# Fitting a minibinder to a GNAT acetyltransferase

A binder at this site has to cover greasy side chains while satisfying the charged groups and exposed backbone scattered among them. Burying a nonpolar surface pays, but burying a polar group without a partner costs energy.

The target is a GNAT family acetyltransferase from the Terrabacteria group, and the binder has 67 residues, forming two helices and a tail. All structures and effects here are computed, with no experimental confirmation.

Target sequence: MQIITYQEKYKQQIIDLILGIQNNEAKINLSLEEQPDLLDIPTCYEKDGGEFWLAVEGDTLIGTLALMNKGNGNAVLKKGFVRADYRKQGILGKLYATLQEFAKEQGLTTFVFDTPSVATNCHSFFEKRGYRRITKYELPFPYEYPDRDSYLYMIQQ

Starting binder: MSKEEYEEWAERRKKELAKEIEEVNRQIAEAKARGASEEELRRLKRRLHELHKAYFPLLDIDLDISY

Predicted complex (target, then binder):
């Protein structure tokens, strides 16, 4: 298993993995059109100093985690997903460690993300790492997200 | 409850909830297509939320950051 940055050849696998987890497993019915960032990952993530990481085994995608750079040391975490048959193996932790090293190099000190209020595994993973739940009025920078009964989390280092 | 008993209950409960969620998703799509009121859509979305609250703890997925 390797962690790499986005490559165009994985684009369709990324879309299939994320929509499959969202819609086939979780049944939240979130369309590709509602997630235009997946259609242009270089522009939405890499152009402004963020990155999109892939966990791969051979040519097969097994996980994702991404970072948007919002300027002034601010970042948004997005698109953390692990393929069903690879779960409980610390893959998200490795993706996050790679993201943290990148964020340190880029001088990013404030991290925010949104997640469904029902996604308790996500809540636990990040609360253990020092994230706390905030309200939208506590956001330190403008951030638009698909608020489908979502919680916001933040950490400042 | 044994591990096997819990897993059997959880699988059965997941299937029941998945069917209810699929039906509510269908109702939301149909309501949007016919231009239903915001009140009707809000009621359906509230029902969907309650189903998701029961459903998500039974899943083994890493929906970890955002949509």
């Amino acid at each position: 298993m390797q962690i790499i940055t986005y490559q165009e050849k994985y684009k369709q696998q990324i879309i299939d993995l994320i929509l499959g987890i969202q819609n086939n497993e979780a049944k939240i019915n979130l369309s590709l059109e509602e997630q235009p960032d997946l259609l242009d990952i270089p522009t939405c993530y890499e152009k402004d100093g963020g990155e999109f990481w892939l966990a791969v085994e051979g040519d097969t995608l097994i996980g994702t985690l991404a970072l948007m750079n919002k300027g002034n040391g601010n970042a948004v975490l997005k698109k953390g997903f692990v393929r069903a048959d690879y779960r409980k193996q610390g893959i998200l932790g490795k993706l996050y460690a790679t993201l943290q090293e990148f964020a340190k190099e880029q001088g990013l000190t404030t991290f925010v993300f949104d997640t469904p209020s029902v996604a308790t595994n996500c809540h636990s993973f990040f609360e253990k790492r020092g994230y706390r739940r905030i309200t939208k009025y506590e956001l330190p920078f403008p951030y638009e997200y698909p608020d489908r009964d979502s919680y916001l989390y933040m950490i400042q280092q | 409850m044994s591990k096997e008993e819990y897993e059997e209950w959880a699988e059965r409960r997941k299937k029941e909830l998945a069917k209810e969620i699929e039906e509510v998703n269908r109702q939301i799509a149909e309501a949007k297509a016919r231009g239903a009121s915001e009140e009707e859509l809000r009621r359906l979305k509230r029902r969907l939320h309650e189903l998701h609250k029961a459903y998500f703890p039974l899943l083994d997925i890493d929906l970890d950051i955002s949509y």

Each round makes one substitution in the binder and compares it with the best design so far, which stays in place unless beaten.

## Round 1: His52Val

Q: His52, in the binder's second helix, hydrogen-bonds to the backbone of target Lys27 and rests against Ile28 and Val118. What is the expected effect of His52Val?

A: It is expected to diminish binding. No reliable bound arrangement emerges, so the cause is uncertain, though valine is shorter and its side chain cannot hydrogen-bond.

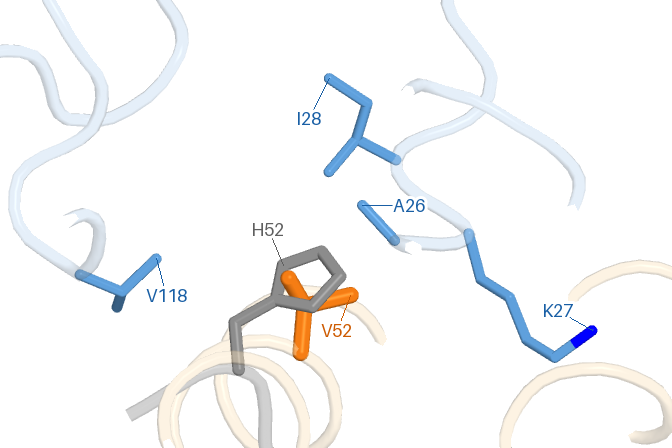
His52Val near target Lys27, Ile28 and Val118, with the old side chain gray, the new one orange and target residues blue. Here and below, any dashes link polar atoms that lie close in one sampled model; the text goes by what most predictions agree on, which may be fewer bonds.

## Round 2: Ser66Met

Q: Ser66, in the tail, hydrogen-bonds to target Lys78 and pairs backbones with Asp114. Does Ser66Met improve affinity?

A: Yes, predicted affinity improves, and Met66 is carried forward. It lies against target Gln22, Ile28, Phe81 and Pro116, and its backbone bonds to Gln22. The tail rearranges too, with binder Ile65 taking over Asp64's backbone pairing with target Gly80. A flexible, greasy side chain probably suits these largely nonpolar neighbors.

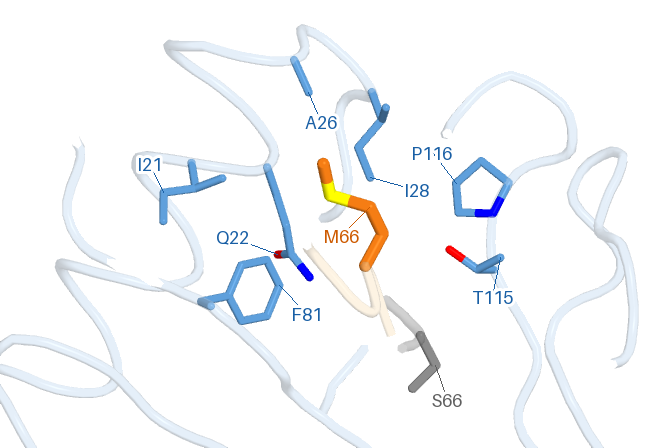
Ser66Met with target Gln22, Ile28, Phe81 and Pro116.

## Round 3: Phe56Tyr

Q: Phe56, in the second helix, sits among target Ala26, Ile28, Val118 and Ala119. True or false: the Phe56Tyr variant binds less tightly.

A: True, it is predicted to bind less tightly. Tyrosine keeps only Ala26 and Val118, and binder His52 loses its nonpolar contacts. The added hydroxyl may fit poorly in this hydrophobic patch.

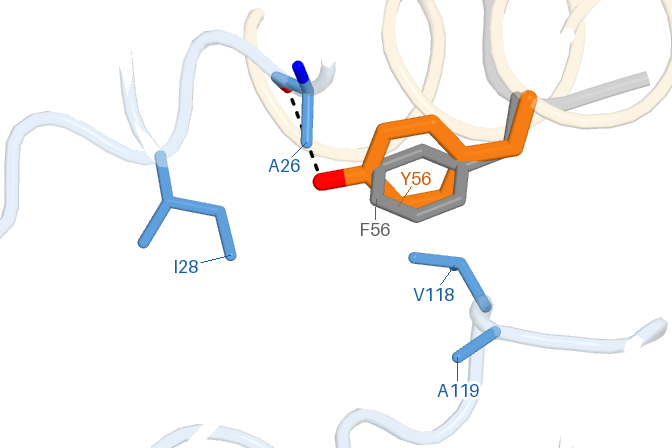
Phe56Tyr with target Ala26, Ile28, Val118 and Ala119.

## Round 4: Phe56Arg

Q: Does Phe56Arg, which replaces the same ring between target Ala26, Ile28, Val118 and Ala119, leave binding unchanged?

A: No, modelled binding drops sharply. The complex is too uncertain to read contacts from, but a charged group is plausibly a poor replacement for a ring in nonpolar surroundings.

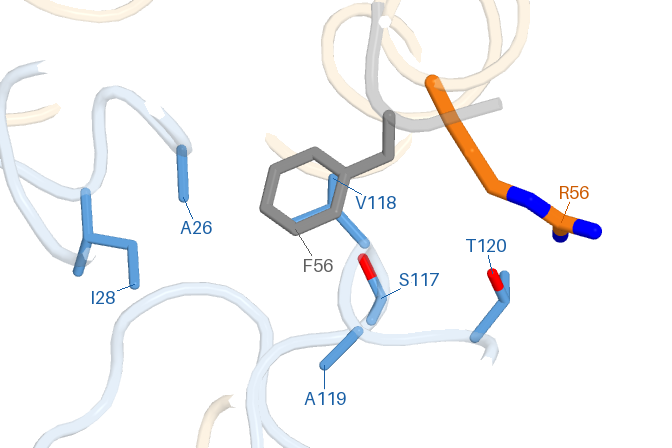
Phe56Arg with target Ala26, Ile28, Val118 and Ala119.

## Round 5: Ile21Trp

Q: Binder Ile21, in the first helix, leans on target Lys27. What should we expect from Ile21Trp?

A: Binding is expected to weaken greatly. Tryptophan still touches Lys27, but that lysine loses its salt bridge to binder Glu22 and its backbone bond to His52. The new shape seems to disturb how both helices meet it.

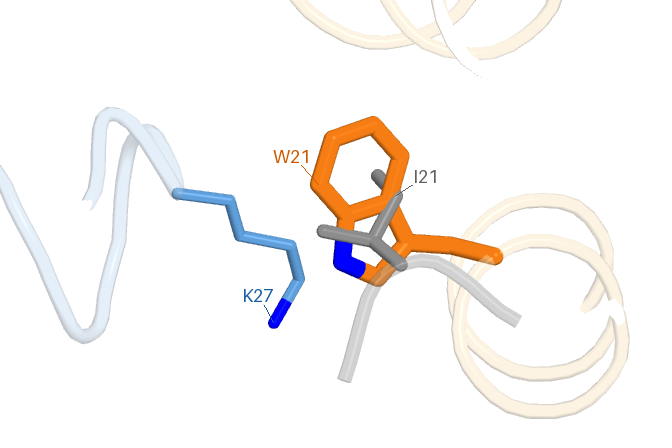
Ile21Trp beside target Lys27.

## Round 6: Leu59Asn

Q: Leu59, just past the second helix, covers target Ala26. Does Leu59Asn raise affinity?

A: No, computed affinity drops. Asparagine only grazes target Glu25 and Arg87, and binder Phe56 slips off target Ile28. A small amide probably cannot reproduce leucine's fit against the alanine.

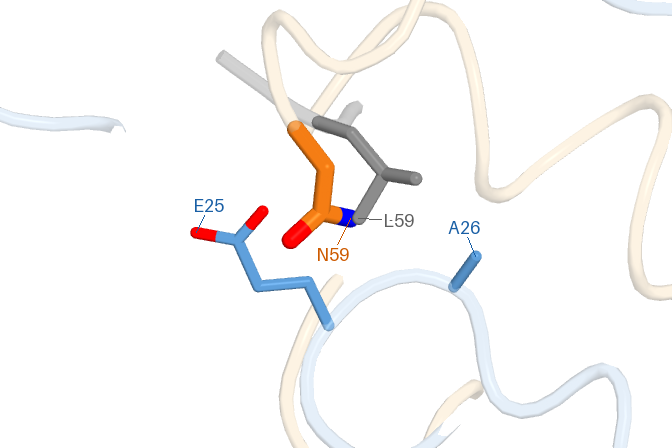
Leu59Asn with target Glu25 and Ala26.

## Round 7: Asn25Phe

Q: Binder Asn25, in the first helix, touches target Asn29. True or false: Asn25Phe loosens binding.

A: False; it is predicted to bind more tightly, and Phe25 joins Met66 in the best design so far. The ring keeps the Asn29 contact and also reaches target Ile28, likely burying more of that greasy side chain.

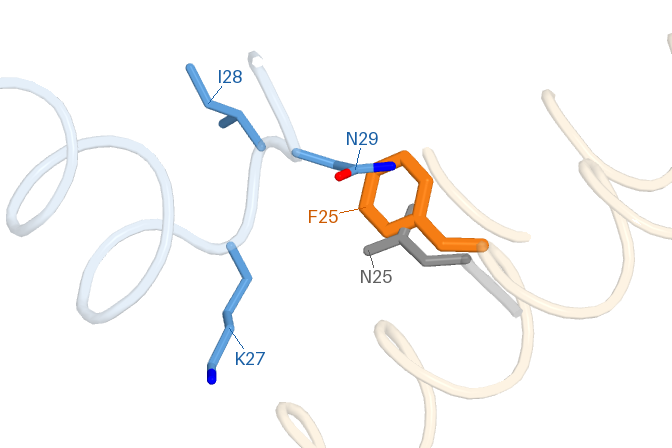
Asn25Phe with target Lys27, Ile28 and Asn29.

## Round 8: Asp60Leu

Q: Asp60, in the tail, forms a salt bridge with target Lys88, and its backbone bonds to Arg87. Does binding stay the same with Asp60Leu?

A: No, predicted binding goes down. Leucine loses both interactions and merely brushes Arg87. An acid presumably suits this positively charged stretch better than a hydrocarbon does.

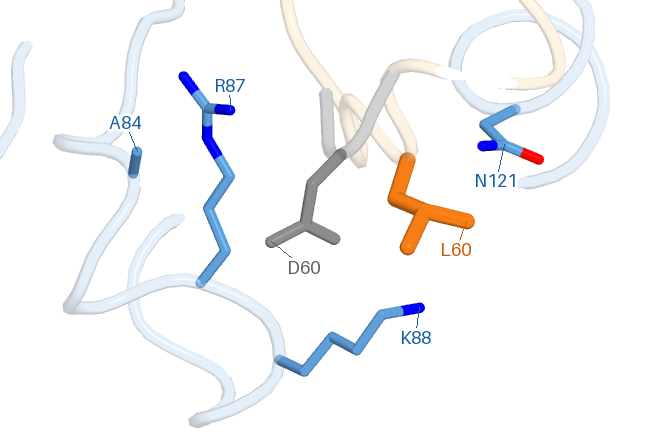
Asp60Leu with target Arg87 and Lys88.

## Round 9: Ile21Met

Q: What is the expected effect of Ile21Met, at the first-helix position that rests on target Lys27?

A: Binding is expected to diminish greatly. Methionine still meets Lys27, but binder Ala18 loses it, while Phe25 and His52 leave target Ile28. As with tryptophan, the neighbors shift, suggesting that isoleucine's compact, branched shape helps position them.

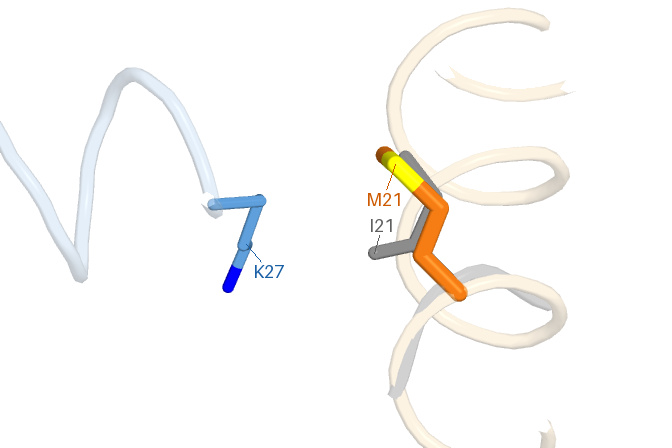
Ile21Met beside target Lys27.

## Round 10: Asp62Tyr

Q: Asp62, in the tail, makes only glancing contact with target Arg87, Lys88, Asn121 and Cys122. Does Asp62Tyr improve affinity?

A: No, modelled affinity falls. Tyrosine settles against Lys88 and Asn121, while binder Ala18 loses target Lys27. These contacts do not clearly explain the drop, although removing a negative charge near basic residues may matter.

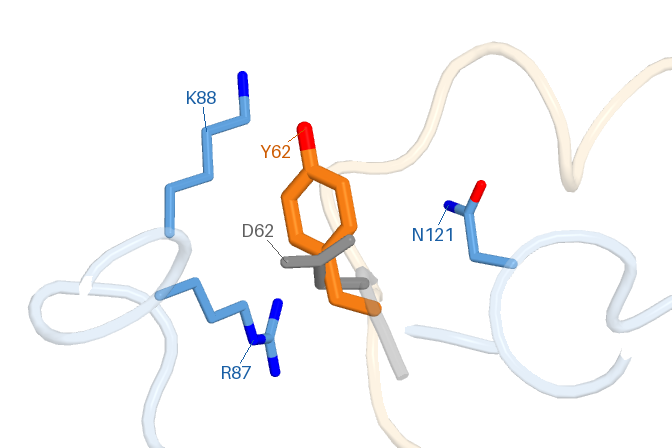
Asp62Tyr with target Arg87, Lys88 and Asn121.

## Round 11: Phe56Ile

Q: Phe56 still spans target Ala26, Ile28, Val118 and Ala119. True or false: the Phe56Ile variant binds less tightly.

A: True, and the predicted loss is large. Isoleucine reaches only Val118, and in the tail Ile65 and Met66 lose their backbone bonds to target Gly80 and Gln22. Being hydrophobic is apparently not enough without the ring's breadth.

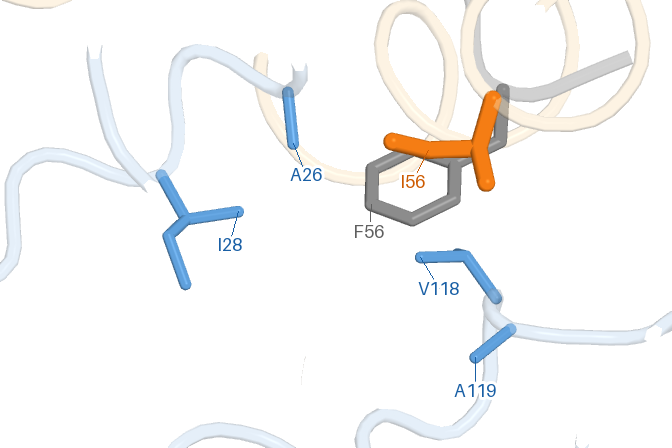
Phe56Ile with target Ala26, Ile28, Val118 and Ala119.

## Round 12: Leu63Val

Q: Leu63, in the tail, nestles against target Leu92 and Phe125. Does Leu63Val leave binding unchanged?

A: No, computed binding goes up, and Val63 is kept alongside Phe25 and Met66. Valine holds both partners and adds target Asn121. Nearby, binder Asp62 gains contact with target Lys88, Ile65 a backbone bond to Thr115, and Tyr67 contact with Ile28. The shorter side chain may let the tail seat more closely.

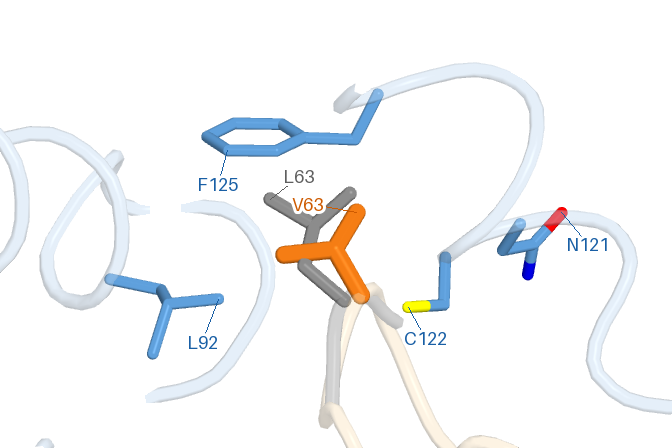
Leu63Val with target Leu92, Asn121 and Phe125.

## Round 13: Phe25Lys

Q: Binder Phe25 lies over target Ile28 and Asn29. What should Phe25Lys do to binding?

A: It is expected to weaken binding severely. No trustworthy placement of the binder results, so any reason is tentative. Lysine gives up the flat nonpolar face and brings a positive charge near target Lys27.

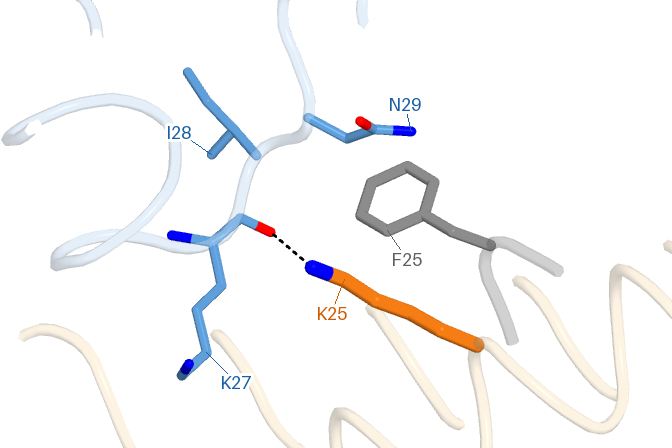
Phe25Lys with target Lys27, Ile28 and Asn29.

## Round 14: Asp62Tyr

Q: With Val63 in place, binder Asp62 touches target Arg87 and Lys88 and hydrogen-bonds to the Lys88 backbone, while its own backbone bonds to Asn121. Does Asp62Tyr improve affinity in this setting?

A: No, predicted affinity drops again. Tyrosine retains only Arg87, and binder Ile65 loses its bond to target Thr115. Both attempts are consistent with a small acid suiting this basic edge better than a bulky ring.

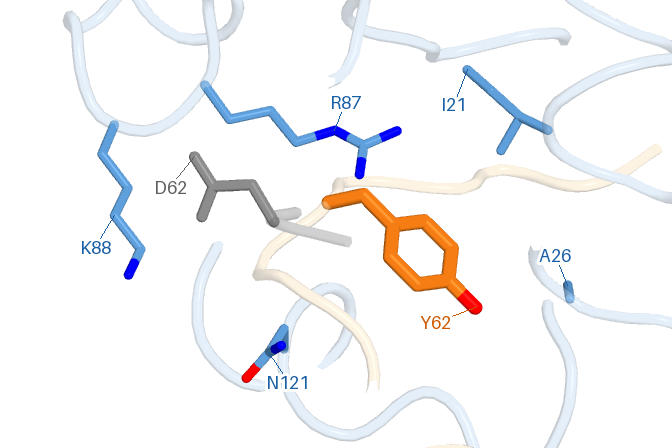
Asp62Tyr with target Arg87, Lys88 and Asn121.

## Round 15: Ile21Glu

Q: Binder Ile21 remains against target Lys27. True or false: Ile21Glu makes binding weaker.

A: True, it is predicted to be much weaker, and the binder cannot be placed with confidence. Glutamate could in principle pair with lysine, but like tryptophan and methionine it lacks the shape this position seems to need.

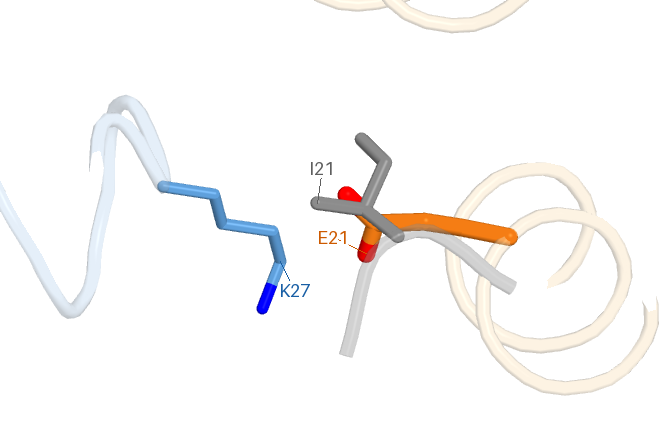
Ile21Glu beside target Lys27.

## Round 16: Leu59Phe

Q: Leu59, at the start of the tail, now touches target Glu25 and Ala26. Is binding unchanged by Leu59Phe?

A: No, modelled binding declines. Phenylalanine keeps both partners, but binder Ile61 loses target Ala26, perhaps through crowding. Together with the asparagine result, this suggests a preference for a medium-sized nonpolar side chain.

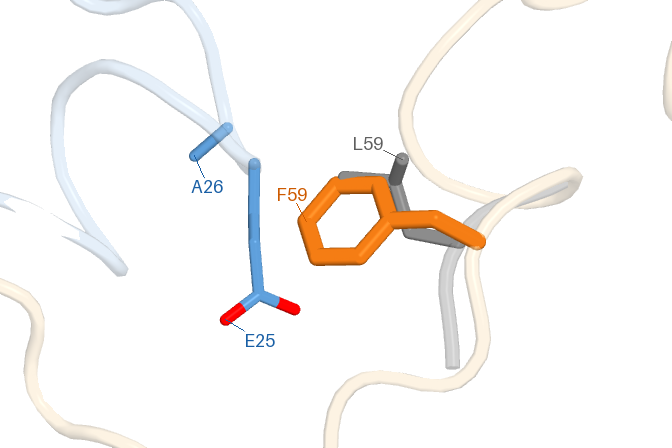
Leu59Phe with target Glu25 and Ala26.

## Round 17: Asp64Gly

Q: Asp64, in the tail, rests on target Phe81 and hydrogen-bonds to the Val82 backbone. What is the expected effect of Asp64Gly?

A: It is expected to reduce binding. Glycine pairs backbones with target Gly80 instead, and binder Val63 trades target Leu92 and Asn121 for Phe81. Losing the side-chain anchor and adding flexibility probably lets the tail shift.

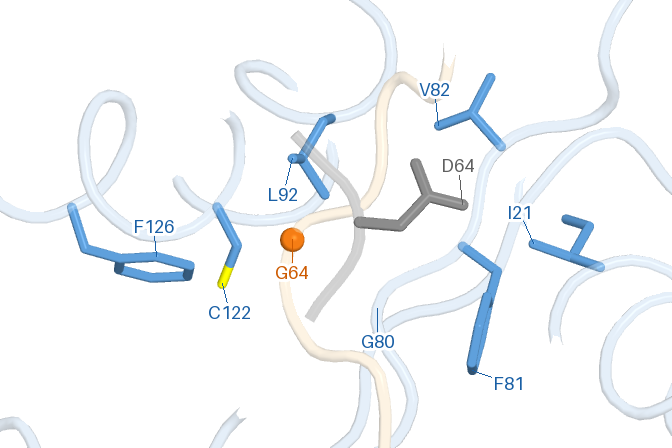
Asp64Gly with target Gly80, Phe81, Val82 and Leu92.

## Round 18: Phe56Arg

Q: Phe56 keeps its place among target Ala26, Ile28, Val118 and Ala119. Does Phe56Arg improve affinity now that Phe25 and Val63 are present?

A: No, computed affinity drops, though less steeply than in round 4. Arginine bonds to the backbone of target Ser117 and touches Val118 and Thr120, while binder His52 swaps its bond to target Lys27 for one to Asp149. The new polar contacts apparently cannot repay leaving Ala26, Ile28 and Ala119.

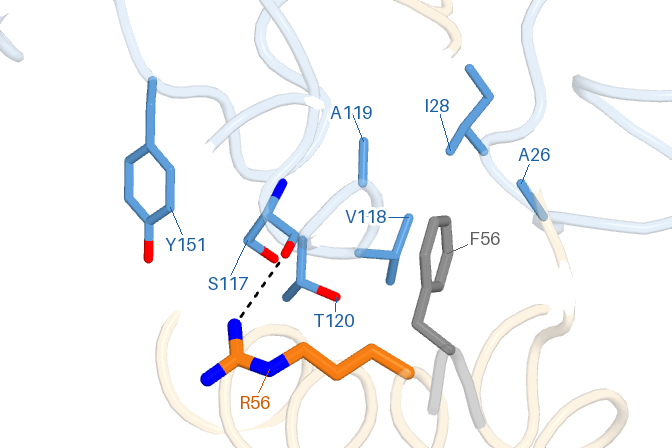
Phe56Arg with target Ala26, Ile28, Ser117, Val118 and Thr120.

## Round 19: Tyr55Trp

Q: Tyr55, in the second helix, lies along target Glu25, Ala26 and Lys27 and hydrogen-bonds to the Glu25 backbone. True or false: Tyr55Trp binds less tightly.

A: True, predicted binding is weaker. Tryptophan bonds to the backbones of both Glu25 and Ala26, but binder Ile61 loses target Ala26, and Asp64 loses its bond to Val82. The larger ring may gain locally at the tail's expense.

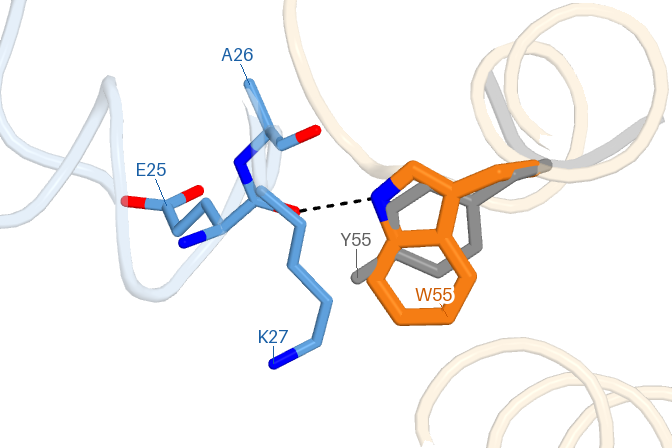
Tyr55Trp with target Glu25, Ala26 and Lys27.

## What this target wants from a binder

The best design overall comes from round 12 and combines Ser66Met, Asn25Phe and Leu63Val. It is predicted to bind far better than the start, with a confidently modelled interface.

Final binder: MSKEEYEEWAERRKKELAKEIEEVFRQIAEAKARGASEEELRRLKRRLHELHKAYFPLLDIDVDIMY

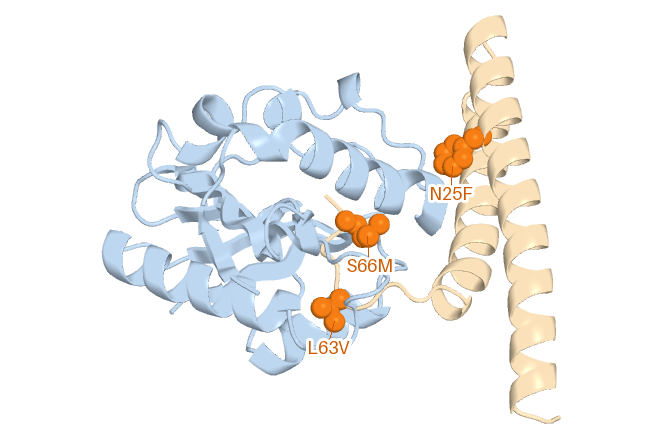
The final complex, with the target pale blue, the binder pale orange and the changed side chains as orange spheres.

On the helices, the predictions favor closely fitted cover for the target's Glu25 to Asn29 stretch. That means branched Ile21 against target Lys27, aromatic Phe25 over Ile28, and Phe56 bridging to Val118 and Ala119. Binder His52 and Tyr55 add rings that hydrogen-bond to the target backbone.

In the tail, they favor medium-sized Leu59, compact Val63 against target Leu92 and Phe125, and flexible Met66 by Phe81 and Pro116. Aspartates are preferred at binder positions 60 and 62, near target Arg87 and Lys88, and at 64, by the Val82 backbone. Binder Ile65 and Tyr67 also make extensive contacts, though neither is varied here.

The predictions argue against the charges tried at binder positions 21, 25 and 56, extra bulk at 55 and 59, and removing the tail's acids. Here, even a substitution that keeps its own contacts can be costly when its neighbors lose theirs.